Minibinder variants against a copper chaperone from Actinomycetes

Target sequence: MGERIERHRRRSAPEDTGHIEENDMTTSTYTVTGMTCGHCASSVKEEVGELAGVTGIEVDVATGLVTVSSENALDPEAVRAAVKEAGYEVTA

Starting binder sequence: SKEYLEMMRKRIMKRIRAIINRAEEAVDRLGLGEGVKERIKERLRAILRSLTMIVGDIVYELKNQ

All structures and binding effects here are computed rather than measured, so they may be mistaken.

Mutant 1. Is the binder's K14R mutant worth synthesizing if the goal is tighter binding? Result: No, it is predicted to bind worse than its parent, the starting design. K14, in binder helix 1, forms salt bridges with target E47 and E50. Arginine keeps the positive charge, yet the mutant cannot be placed reliably on the target, which suggests that the length or shape of the side chain also matters.

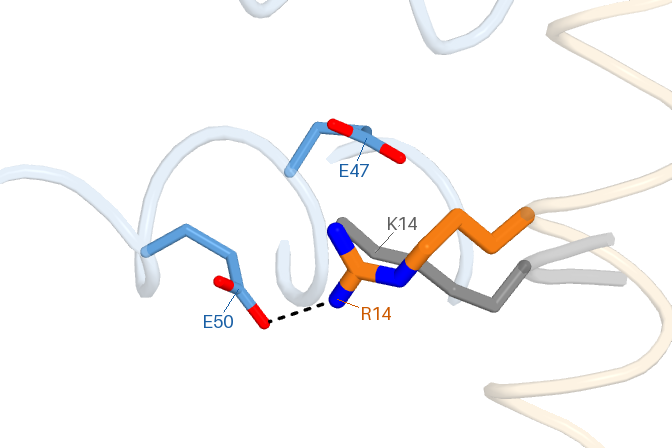
Binder replacement K14R, with the old side chain in gray, the new one in orange and target E47 and E50 in blue. These views use one predicted model apiece and draw its polar contacts as dashes; the text follows the consensus of the predictions, so the two can differ.

Mutant 2. After D57T, how well does this binder bind? Result: Less well than the parent, according to the prediction. D57, in binder helix 2, hydrogen-bonds with target H39, including through a backbone contact. Threonine is uncharged and has less reach, so it may be unable to keep those bonds, and no dependable bound structure emerges.

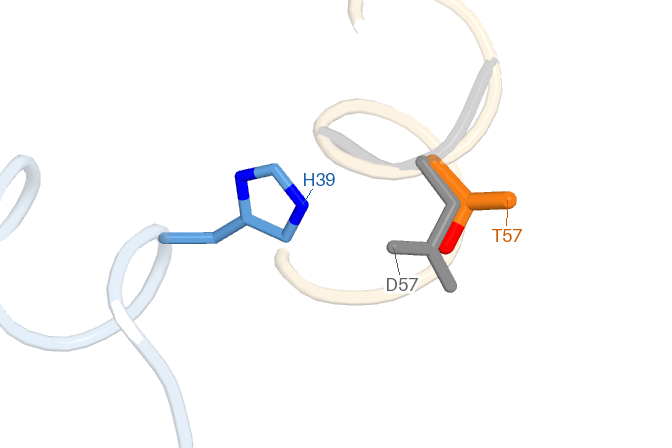
D57T laid onto the parent's pose, with target H39.

Mutant 3. If we make K14H in the binder, do we lose affinity? Result: Yes, predicted affinity falls. Histidine is shorter than lysine and mostly neutral, a poor substitute in the salt bridges to target E47 and E50, and the mutant's placement is uncertain. Taken with K14R, this suggests that the helix 1 site favors both the charge and the slim, flexible shape of lysine.

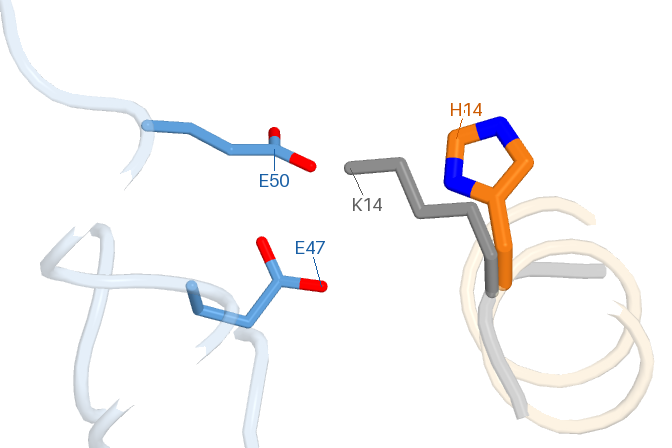
K14H laid onto the parent's pose, with target E47 and E50.

Mutant 4. Is R9L worth making for a tighter binder? Result: No, it is expected to bind more weakly. R9, in binder helix 1, forms a salt bridge with target E46, which leucine cannot do, and the modelled complex becomes unreliable. Binder E6 also lies near that glutamate, so the arginine may help offset repulsion between the two acids.

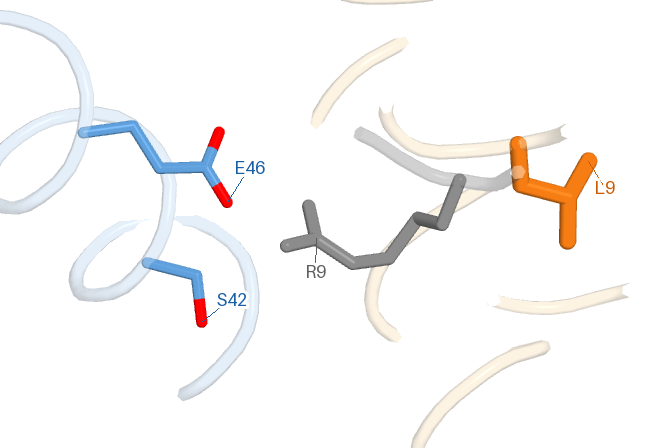
R9L laid onto the parent's pose, with target S42 and E46.

Mutant 5. How well does the binder bind with T52W? Result: The prediction is that it binds less well than before. T52, in binder helix 2, rests against target H39, whereas the tryptophan mutant has no clear way of docking. The large indole ring may need more room than this spot offers.

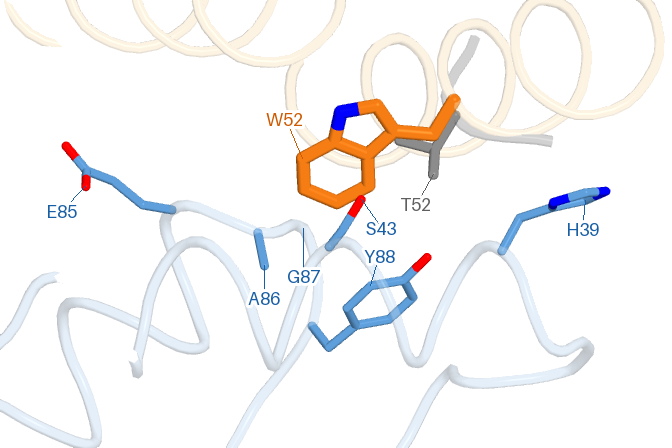
T52W laid onto the parent's pose, with target H39, S43, E85, A86, G87 and Y88.

Mutant 6. Does T52I cost the binder affinity? Result: Yes, computed affinity drops. Isoleucine branches like the threonine that lies against target H39, but it is larger and has no hydroxyl, and the bound arrangement is left in doubt. Since tryptophan also loses, a small or polar side chain seems to suit this position.

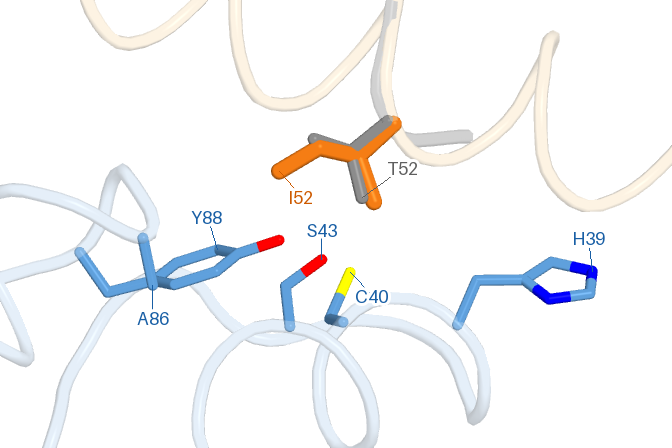
T52I with target H39, C40, S43, A86 and Y88.

Mutant 7. Should we synthesize the M53L binder if we want tighter binding? Result: No, its predicted binding is worse, and the starting design remains the parent. M53, in binder helix 2, sits against target C37, a loop residue. Leucine is also hydrophobic but gives no trustworthy complex, so hydrophobicity alone is apparently not enough here.

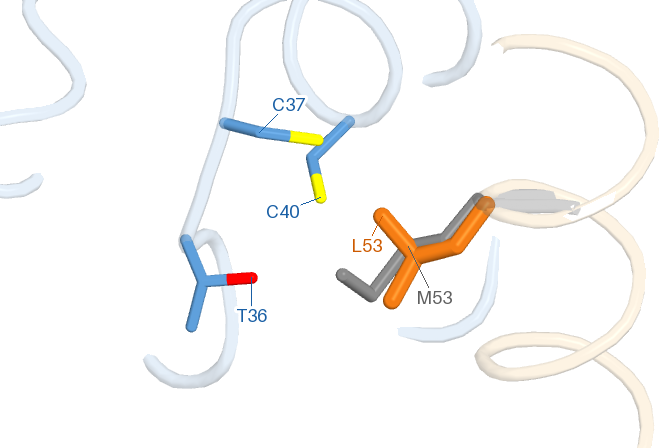
M53L laid onto the parent's pose, with target T36, C37 and C40.

Mutant 8. After N21R, how well does this binder bind? Result: Far better than before in the prediction, and this mutant becomes the parent. N21, in binder helix 1, touches target E85 and hydrogen-bonds to it. Arginine keeps the packing and forms a salt bridge instead, while binder R17, a helical turn away, also comes to lie against E85. Giving this acid a long, positively charged partner probably accounts for the gain.

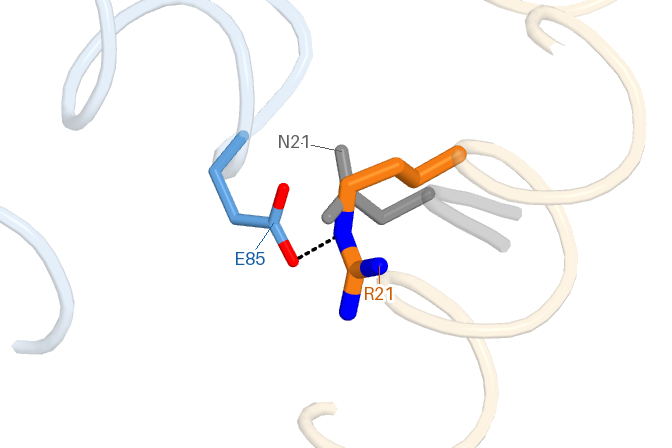
N21R with target E85.

Mutant 9. If we add M13L to the binder, do we lose affinity? Result: No, we are predicted to gain it, and the replacement is carried forward with N21R. M13, in binder helix 1, has no consistent contact with the target, and leucine only grazes target S43. So light a contact does not explain the gain, although the less flexible leucine might help steady the helix.

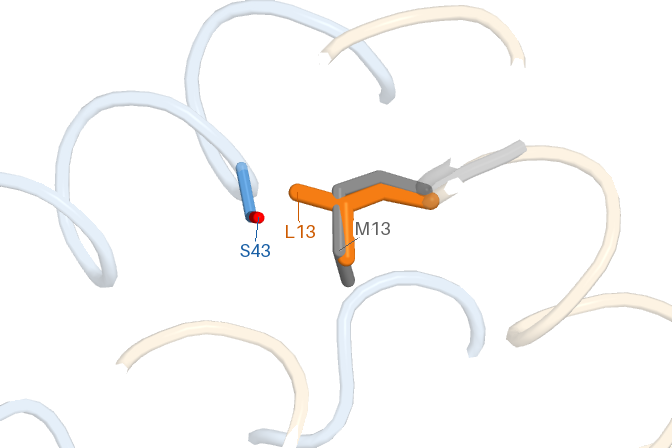
M13L with target S43.

Mutant 10. Is T52I worth synthesizing on this new parent for tighter binding? Result: No, it is predicted to bind far worse. Binder T52 still lies against target H39 in the parent, and isoleucine again leaves the docking unresolved. The replacements in helix 1 do not appear to make this helix 2 site more tolerant of a larger, nonpolar residue.

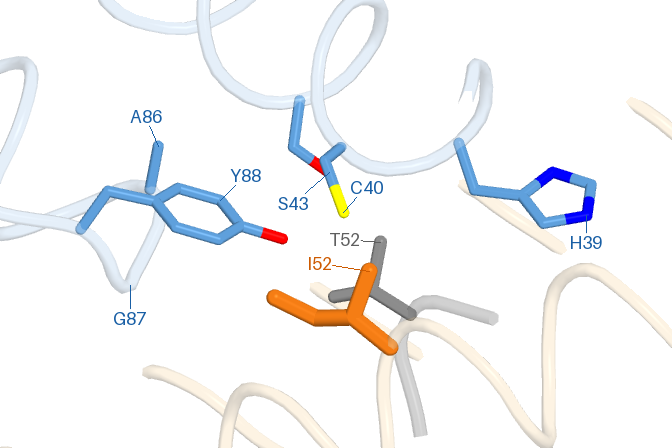
T52I with target H39, C40, S43, A86, G87 and Y88.

Mutant 11. How well does the binder bind after L48Y? Result: Its modelled binding is much weaker than the parent's. L48, in binder helix 2, fits against G87 in a target loop, where the lack of a side chain allows a close approach. The tyrosine mutant has no reliable placement, perhaps because its long, rigid ring crowds that loop.

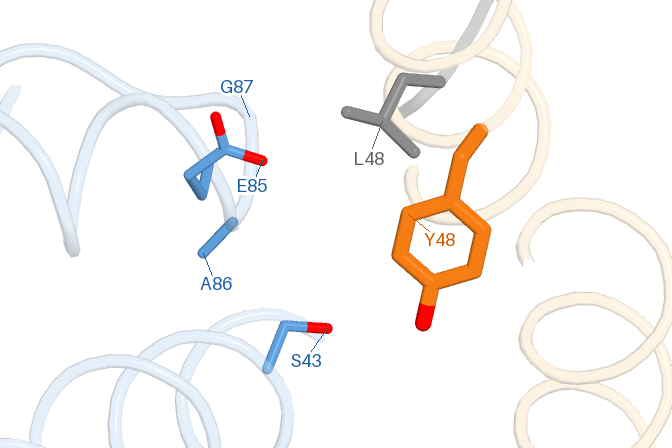
L48Y with target S43, E85, A86 and G87.

Mutant 12. If we make K14R in the current parent, do we lose affinity? Result: Yes, predicted affinity falls sharply. Binder K14 still bridges target E47 and E50, and arginine once more yields no convincing complex. A loss in both backgrounds strengthens the inference that lysine's compact amino group suits this acidic pair better than a broad guanidinium group does.

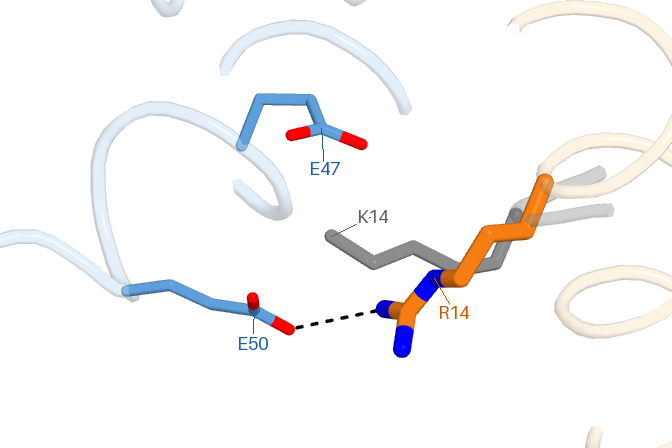
K14R with target E47 and E50.

Mutant 13. Is the R45Y binder worth making for tighter binding? Result: No, it is expected to bind much more weakly. R45, in binder helix 2, forms a salt bridge with target E89 while lying near the positive charge of target K84. Tyrosine would remove both the attraction and the repulsion, and the mutant's position on the target is uncertain. The arginine seems to contribute more than its closeness to K84 costs.

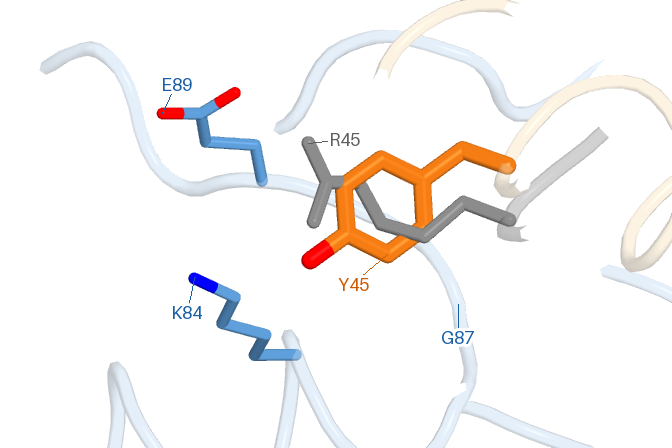
R45Y with target K84, G87 and E89.

Mutant 14. After R17S, how well does this binder bind? Result: Far less well than before, by the prediction. R17, in binder helix 1, hydrogen-bonds to target S43, forms salt bridges with target E46 and E47, and lies against S43, E47 and E85. Serine is probably too short to maintain this network and has no charge to offer, and no credible bound structure is found.

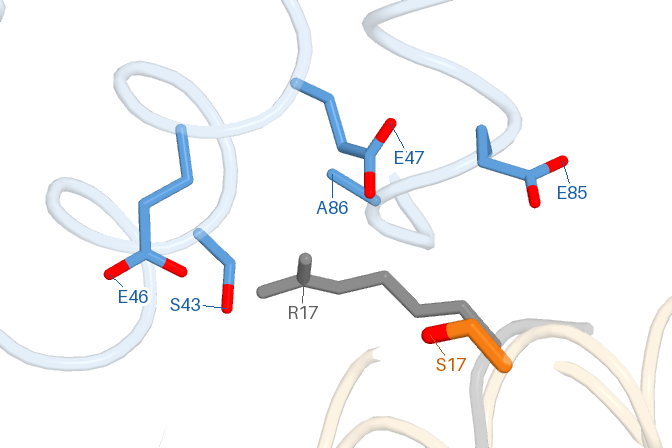
R17S laid onto the parent's pose, with target S43, E46, E47, E85 and A86.

Mutant 15. Does M53I cost the binder affinity? Result: No, computed affinity rises, and this mutant becomes the parent. Methionine at this helix 2 position contacts target C37, whereas isoleucine settles against target C40 in the adjoining helix. Branching close to the backbone may give it a better fit there. Leucine branches farther out and loses in mutant 7, although that comparison uses a different parent.

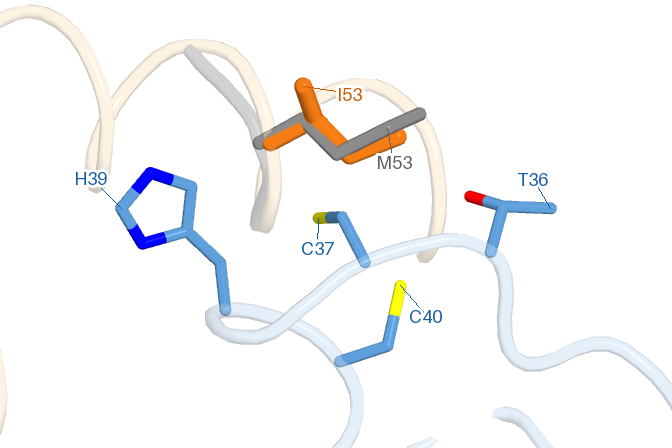
M53I with target T36, C37, H39 and C40.

Mutant 16. Is the R45E binder worth synthesizing if the goal is tighter binding? Result: No, it is predicted to bind far worse, and the parent is kept. In this parent, binder R45 lies against target K84 despite their like charges. Glutamate could in principle attract that lysine, yet the mutant cannot be docked with any certainty. The parent's contacts do not readily explain the loss, though repulsion from nearby target E89 is possible, and R45Y also points to a preference for a long, positive side chain.

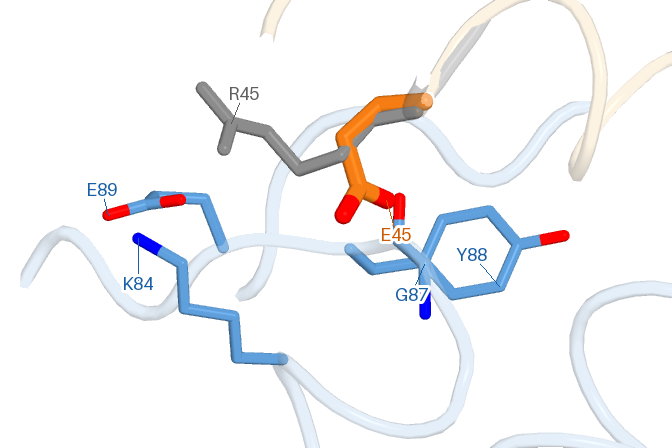
R45E laid onto the parent's pose, with target K84, G87, Y88 and E89.

The best design of the series is mutant 15, which carries M13L, N21R and M53I. It is predicted to bind far better than the starting design, and its interface is modelled with confidence.

Final binder sequence: SKEYLEMMRKRILKRIRAIIRRAEEAVDRLGLGEGVKERIKERLRAILRSLTIIVGDIVYELKNQ

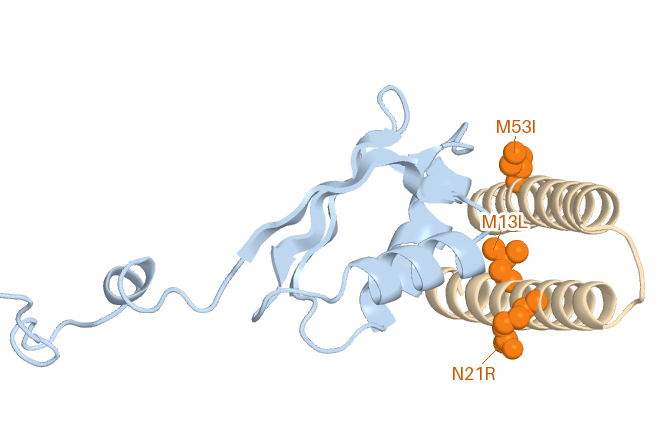
The whole final complex, with the target in pale blue, the binder in pale orange and the side chains of M13L, N21R and M53I as orange spheres.

What does this target want from a binder? The predictions favor a row of long, positively charged side chains on binder helix 1, facing the target's glutamates. Binder R9 pairs with target E46, K14 with target E47 and E50, R17 with target E46 and E47, and R21 with target E85. Arginine at position 21 gives the largest predicted gain, while position 14 prefers lysine to either arginine or histidine. Leucine is favored over methionine at binder position 13, although it hardly meets the target.

On binder helix 2, the predictions favor side chains of modest size against the target's cysteine region and its loop at G87. Binder L48 rests on target A86 and G87, T52 on target H39 and I53 on target C40, while binder D57 hydrogen-bonds to H39. Arginines complete this face: binder R45 lies along target K84, and binder R49, which is not varied here, hydrogen-bonds to the backbone of target G87 and leans on Y88.

The predictions argue against removing the binder's positive charge at positions 9, 14, 17 or 45, putting bulkier residues at 48 or 52, and exchanging D57 for threonine. Even conservative replacements such as K14R and M53L lower predicted affinity, so shape deserves as much attention as charge and hydrophobicity.